The target is the flagellar basal body rod protein FlgB from a Deltaproteobacteria bacterium.

Target sequence: MAGPTLFDTGLQTLQKAIELRQLRQQVIAGNVANADTPGYHPRRVDFEKELQQAVRQSAGVRKTRARHLGPGGGPDKVTPEVHLEPDAVNVDQEMTRLAENQILYEAAVQALNKKLGLLKYVAQGGR

Starting binder sequence: SEEEFAVLDEIINTIILIGSSDDKKKNKKIYKKIKKAYEEFAKENGPDDEIESIFDKLEKVVEGQ

Computed backbone of the complex, before any changes:
């Protein structure tokens, strides 16, 4: 039985996800602001694949950890990839992405607050 | 509380997975998997309003809102 994990890969994941979603929100807002700019191509921030892999290496695939023993496998090592899309800005798509990213940002903040609350409760000797 | 940490860590992982795909069927499948795991946890430990609020947000994303 595992006890609470110390470190908290979930906490690192949330902190990184919040940071990366803040960056993505800025990029999407920039795409919307430039929807009428001739020749402008929307920018994307991609990080979920690397973050997912870091989470799996830290939490879910310990059985094969011999291949990934380096200290750099955690979520704090994830860097965003920024690239240009080939098509012009589609405002409806950008607004959908903006809304979805905002909701997932808020979910990450709620999960962070819940986890911090659980850690505080345990530190105070709660049940 | 150890089980509560484990469920929350899986919810955290799900927040990442849903954001990584534009495939709505895949996202809904991921959502249903963790919701089922939470429901099993809640049967033994009681529902958690804060966690259910997180699921409400995830549901909005997977349903396209």
């Amino acid at each position: 039985m595992a006890g609470p994990t110390l470190f908290d890969t979930g906490l690192q994941t949330l902190q990184k996800a919040i940071e990366l979603r803040q960056l993505r929100q800025q990029v999407i807002a920039g795409n919307v602001a430039n929807a009428d700019t001739p020749g402008y191509h929307p920018r994307r921030v991609d990080f979920e694949k690397e973050l997912q892999q870091a989470v799996r290496q830290s939490a879910g695939v310990r059985k094969t950890r011999a291949r990934h023993l380096g200290p750099g496998g955690g979520p704090d090592k994830v860097t965003p990839e920024v690239h240009l899309e080939p098509d012009a800005v589609n405002v409806d798509q950008e607004m959908t992405r903006l809304a979805e990213n905002q909701i997932l940002y808020e979910a990450a903040v709620q999960a962070l607050n819940k986890k911090l609350g659980l850690l505080k409760y345990v530190a105070q000797g709660g049940r | 509380s150890e089980e509560e940490f484990a469920v929350l860590d899986e919810i955290i992982n799900t927040i990442i997975l849903i954001g990584s795909s534009d495939d709505k069927k895949k996202n809904k499948k991921i959502y249903k998997k963790i919701k089922k795991a939470y429901e099993e946890f809640a049967k033994e430990n009681g529902p958690d309003d804060e966690i259910e609020s997180i699921f409400d947000k995830l549901e909005k994303v997977v349903e396209g809102q």

Every structure and outcome here is a computed prediction, with no measurement behind it.

Problem: Binder Ser20 rests against target Glu48. Evaluate p.Ser20Gln: better binder, worse binder, or equivalent?

Solution: Equivalent, as predicted. Gln20 keeps that contact and adds a hydrogen bond to target Gln52, apparently of little value. The starting design remains the incumbent.

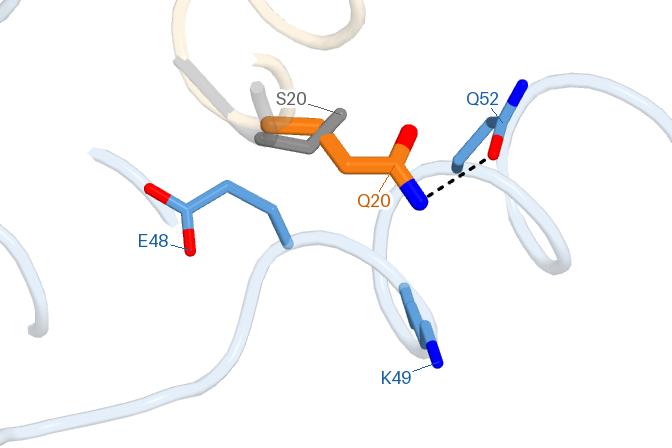
The p.Ser20Gln swap near target Glu48, Lys49 and Gln52, with the old side chain gray, the new one orange and target residues blue. Here and below, any dashes link polar atoms that lie close in one sampled model; the text counts only contacts that most of the models share.

Problem: Binder Ile16 touches target Thr13 and Leu51. How does p.Ile16Leu affect recognition?

Solution: Predicted recognition looks essentially the same. Leucine, similar in size and hydrophobicity, meets the same partners. The incumbent stays.

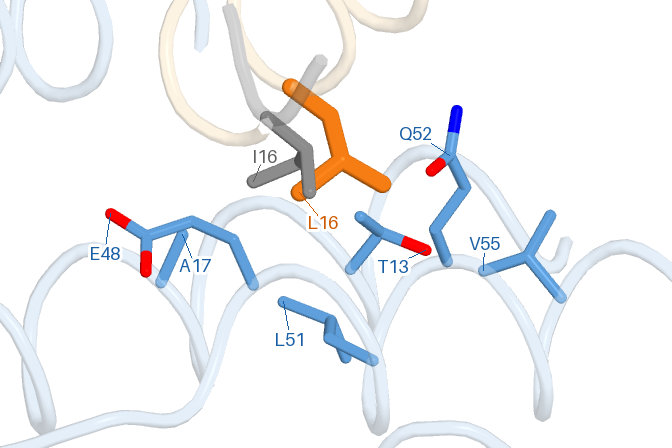
The p.Ile16Leu swap near target Thr13 and Leu51.

Problem: Is binding enhanced by p.Ser20Tyr, at the binder serine beside target Glu48?

Solution: No, predicted binding is essentially unaltered. Tyr20 reaches target Phe47, Glu48 and Leu51, but the binder shifts. Contacts gained and lost along its first helix may cancel out, and Ser20 stays.

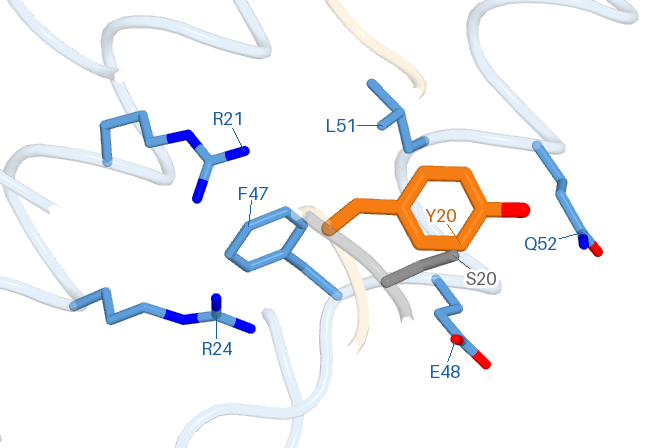
The p.Ser20Tyr swap near target Phe47, Glu48 and Leu51.

Problem: Binder Ala6 has no lasting target contact, while Glu50 forms a salt bridge with target Lys114. Does p.Ala6Lys+p.Glu50Asp improve complementarity?

Solution: No, modelled binding is unchanged. Lys6 also finds no steady partner, and the shorter Asp50 preserves the charge pairing. Neither swap is kept.

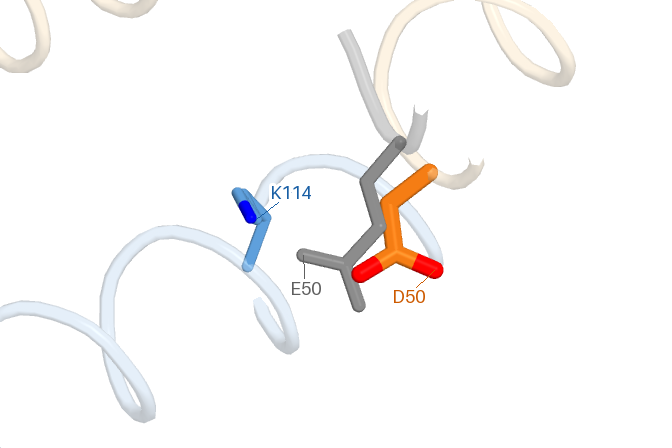
The p.Glu50Asp swap beside target Lys114.

Problem: Ser53, in the binder's third helix, hydrogen-bonds to target Gln110. Can p.Ser53Asn be regarded as beneficial?

Solution: No, it is predicted to be inconsequential. Asn53 only grazes Gln110, suggesting that the hydrogen bond matters little. The incumbent stands.

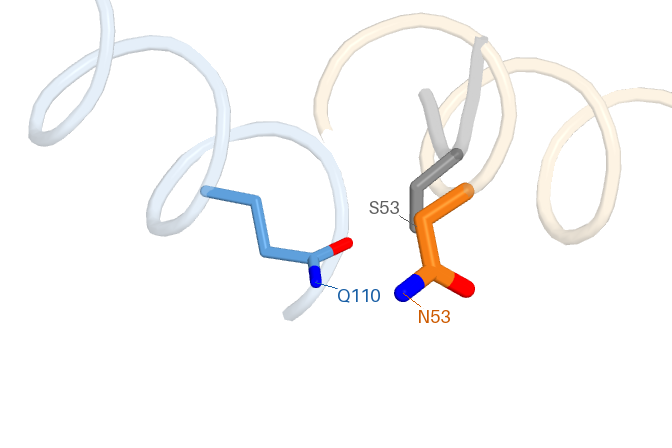
The p.Ser53Asn swap beside target Gln110.

Problem: Binder Ile16 lies against target Thr13 and Leu51. True or false: p.Ile16Val weakens binding.

Solution: False; predicted binding barely shifts. The smaller valine meets target Gln52 instead, and binder Val61 picks up target Glu100. The site seems to tolerate several aliphatic shapes. Ile16 stays.

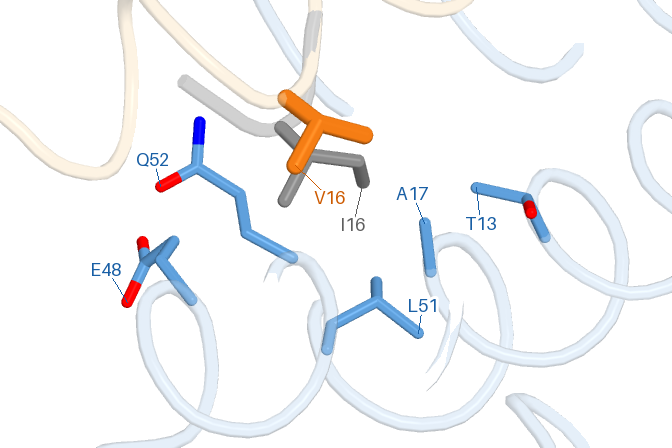
The p.Ile16Val swap near target Thr13, Leu51 and Gln52.

Problem: Binder Val61 contacts target Ile103 and Leu104. Is p.Val61Leu better, worse, or equivalent?

Solution: Equivalent in the prediction. Leu61 keeps target Leu104 and trades Ile103 for Glu100, apparently an even exchange. The swap is dropped.

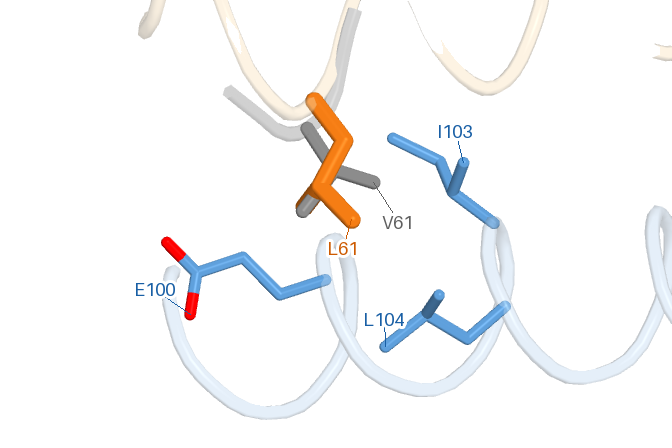
The p.Val61Leu swap near target Glu100, Ile103 and Leu104.

Problem: Binder Leu17 leans on target Gln52. What does p.Leu17Ile do to recognition?

Solution: Computed recognition looks much the same. Ile17 hardly reaches Gln52, so a hydrophobic contact with this polar residue probably contributes little. The incumbent holds.

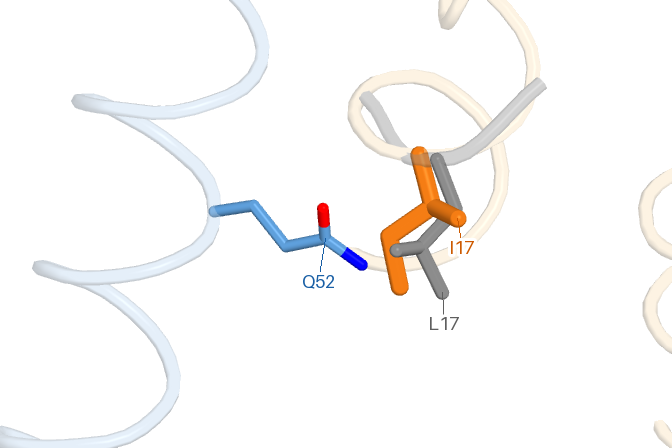
The p.Leu17Ile swap beside target Gln52.

Problem: Is binding enhanced by p.Ser53Asp, which replaces the binder serine hydrogen-bonded to target Gln110?

Solution: No, it is predicted to be essentially unaltered. Asp53 keeps the bond, and binder Ser20 gains one to target Gln52. The added charge brings no evident benefit and is not kept.

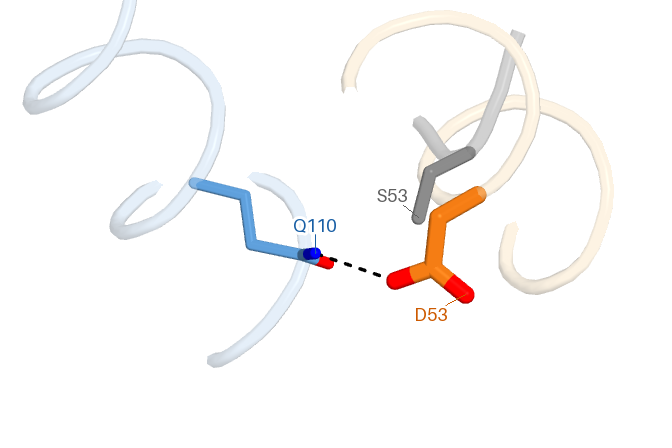
The p.Ser53Asp swap beside target Gln110.

Problem: Binder Ile16 touches target Thr13 and Leu51, and binder Leu17 touches target Gln52. Does p.Ile16Leu+p.Leu17Glu improve complementarity?

Solution: Yes, predicted binding improves, and this becomes the incumbent. Leu16 now meets Leu51 and Gln52, while Glu17 only brushes Gln52. Binder Asp22 also comes near the like-charged target Glu100. Since Leu16 alone made no difference, the gain likely needs Glu17, alone or in combination. A polar residue may suit this fringe position, though the contacts offer no clear explanation.

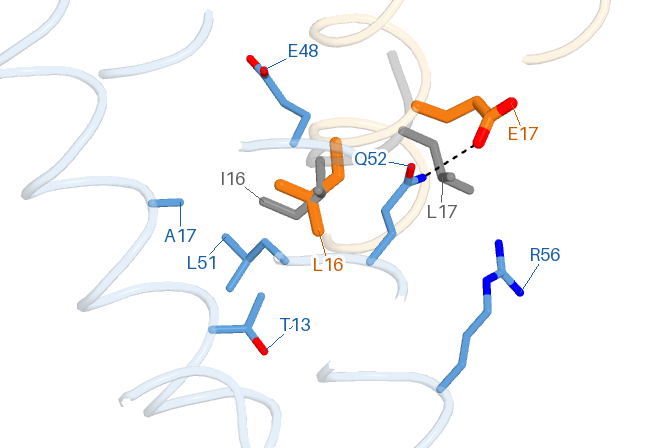
The p.Ile16Leu+p.Leu17Glu swaps near target Thr13, Leu51, Gln52 and Arg56.

Problem: Binder Leu16 contacts target Leu51 and Gln52, and binder Ile54 contacts target Gln110 and Ala111. Is p.Leu16Lys+p.Ile54Leu beneficial?

Solution: No, it is predicted to be severely detrimental and is discarded. Lys16 loses both partners and merely skims target Thr13, while Leu54 keeps its partners and adds target Ala107. The binder shifts, pulling its Ile12 off target Gly10 and Thr13 and loosening its Lys57 against Gln110. A charge at a hydrophobic site is a plausible cause, but this trial cannot separate the swaps.

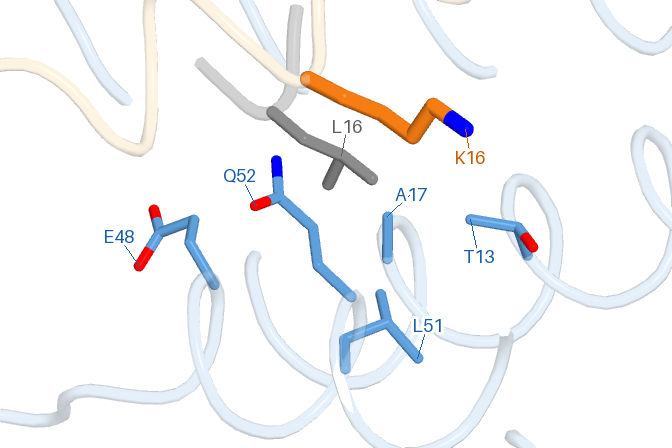
The p.Leu16Lys swap near target Thr13, Leu51 and Gln52.

Problem: True or false: p.Ser53Ala, replacing the binder hydroxyl that bonds to target Gln110, weakens binding.

Solution: False; modelled binding hardly moves. Ala53 cannot make that bond and scarcely meets Gln110, further suggesting that it is dispensable. The incumbent stays.

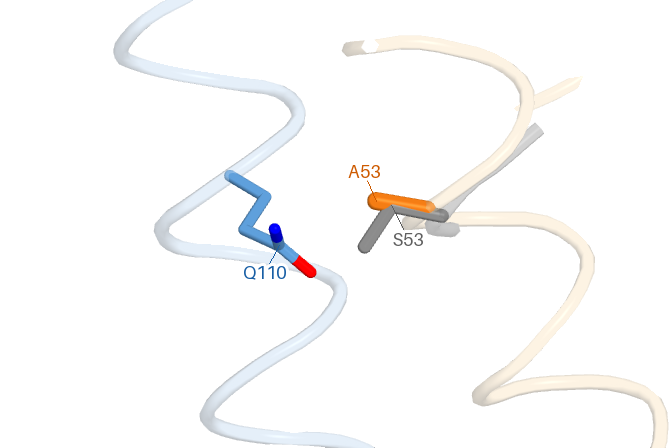
The p.Ser53Ala swap beside target Gln110.

Problem: Ile15, in the binder's first helix, sits against target Ala107. Evaluate p.Ile15Leu: better, worse, or equivalent?

Solution: A better binder by prediction, and the new incumbent. Leu15 covers both target Ala107 and Ala108. Leucine branches farther from the backbone, which probably lets it fill the space above these small side chains.

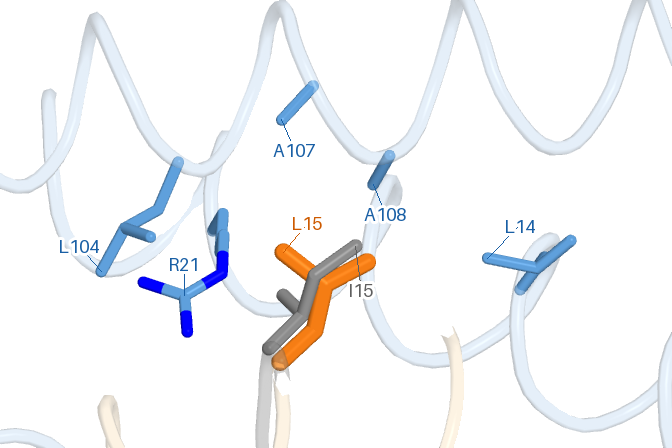
The p.Ile15Leu swap near target Leu104, Ala107 and Ala108.

Problem: Binder Leu16 rests on target Leu51 and Gln52. How does p.Leu16Phe affect recognition?

Solution: Predicted recognition suffers, so Leu16 stays. Phe16 adds target Thr13 and Ala17, and binder Gln65 gains a hydrogen bond to target Glu100. However, binder Ile12 loses target Gly10 and Thr13, suggesting that the ring crowds out its neighbor.

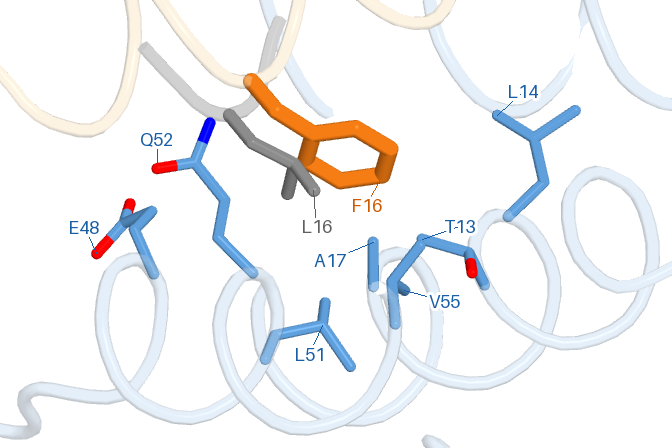
The p.Leu16Phe swap near target Thr13, Ala17, Leu51 and Gln52.

Problem: Binder Phe5 covers target Leu118, Leu119 and Val122, and binder Leu8 lies along target Lys114 and Lys115. Is binding enhanced by p.Phe5Leu+p.Leu8Phe?

Solution: No, predicted binding is diminished, and the incumbent stands. Leu5 gains target Lys115 but loses Val122, while Phe8 adds target Ala111. Poorer coverage of the hydrophobic patch or excess bulk at binder position 8 could be responsible.

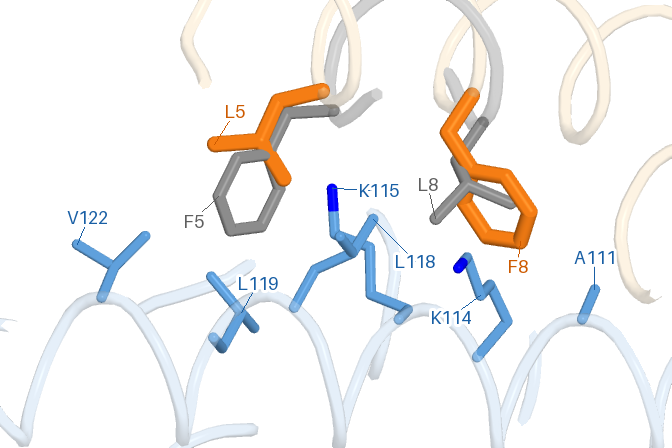
The p.Phe5Leu+p.Leu8Phe swaps near target Ala111, Lys114, Lys115, Leu118, Leu119 and Val122.

Problem: Binder Glu4 forms a salt bridge with target Lys114 and touches target Leu118. Does p.Glu4Leu improve complementarity?

Solution: Yes, computed binding improves, making this the incumbent. Leu4 gives up the salt bridge but keeps Leu118, for which it is probably the better chemical match. Lys114 still pairs with binder Asp48 and Glu50, so a third acid may have been redundant.

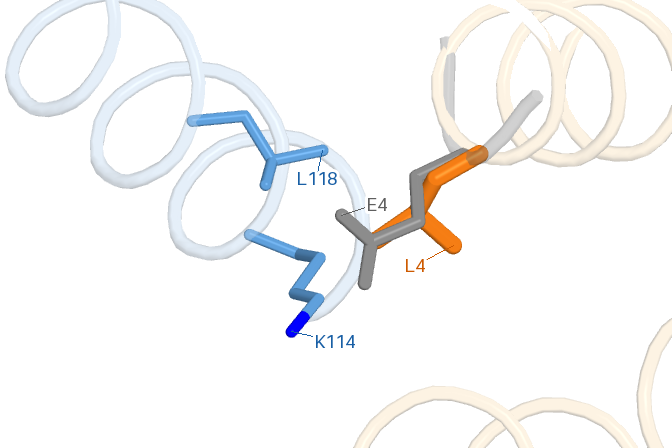
The p.Glu4Leu swap near target Lys114 and Leu118.

Problem: Binder Glu17 only brushes target Gln52. Can p.Glu17Asn be regarded as beneficial?

Solution: No, it is inconsequential in the prediction. Asn17 hydrogen-bonds to Gln52, and binder Ile18 gains target Leu104. A negative charge thus seems unnecessary here, but Glu17 stays.

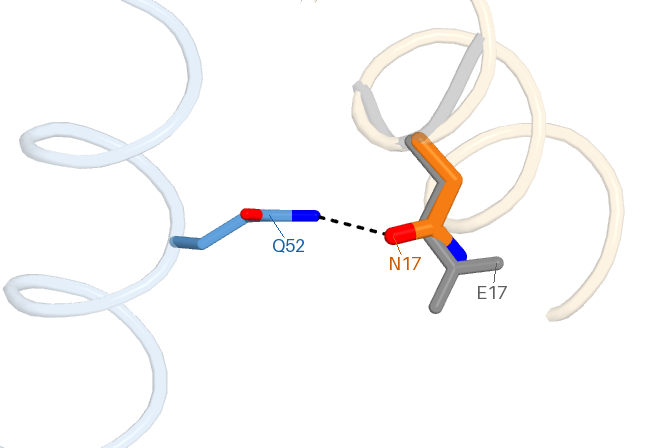
The p.Glu17Asn swap beside target Gln52.

Problem: Binder Asp9 forms a salt bridge with target Lys115, and binder Ile54 nestles against target Gln110 and Ala111. True or false: p.Asp9Glu+p.Ile54Glu weakens binding.

Solution: True, predicted binding becomes far weaker, and the incumbent stays. No reliable bound arrangement emerges, so new contacts cannot be described. Burying a charge at binder position 54 seems a likelier cause than lengthening the acid at 9, but neither is tested alone.

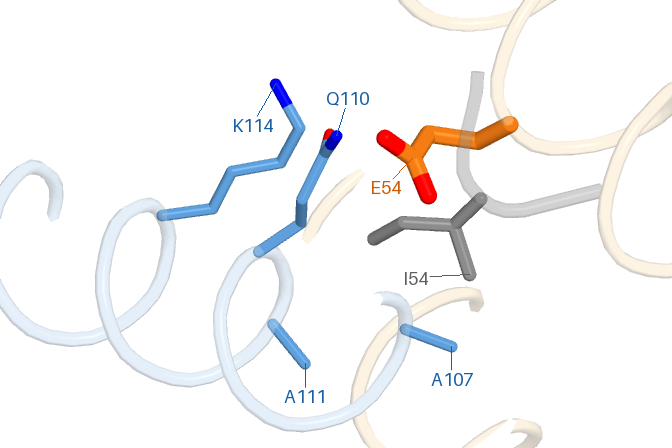
The p.Ile54Glu swap near target Ala107, Gln110, Ala111 and Lys114.

The best design carries p.Glu4Leu+p.Ile15Leu+p.Ile16Leu+p.Leu17Glu. It is predicted to bind far better than the starting design, with a confidently modelled interface.

Final binder sequence: SEELFAVLDEIINTLLEIGSSDDKKKNKKIYKKIKKAYEEFAKENGPDDEIESIFDKLEKVVEGQ

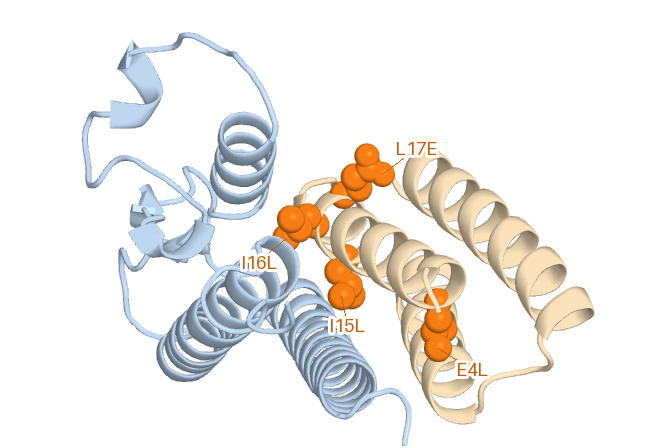
The whole final complex, with the target pale blue, the binder pale orange and side chains that differ from the start as orange spheres.

For this target, the predictions favor a hydrophobic face on the binder's first helix. Leu4, Phe5 and Leu8 cover the patch around target Leu118, Ile12 meets target Gly10, Thr13 and Leu14, and Leu15 fits over target Ala107 and Ala108. Binder position 16 suits a medium aliphatic side chain beside target Leu51, and position 17 seems to prefer a polar one.

From the third helix, binder Ile51, Ile54, Lys57 and Val61 line the target between Ile103 and Lys114. The favored design also pairs binder Asp9 with target Lys115, and binder Asp48 and Glu50 with target Lys114. Binder positions 20 and 53 tolerate varied side chains, and extra hydrogen bonds to target Gln52 bring no predicted gain.

The predictions argue against phenylalanine at binder position 16. On the less certain evidence of paired swaps, they also discourage charges at 16 or 54 and moving the aromatic ring from 5 to 8.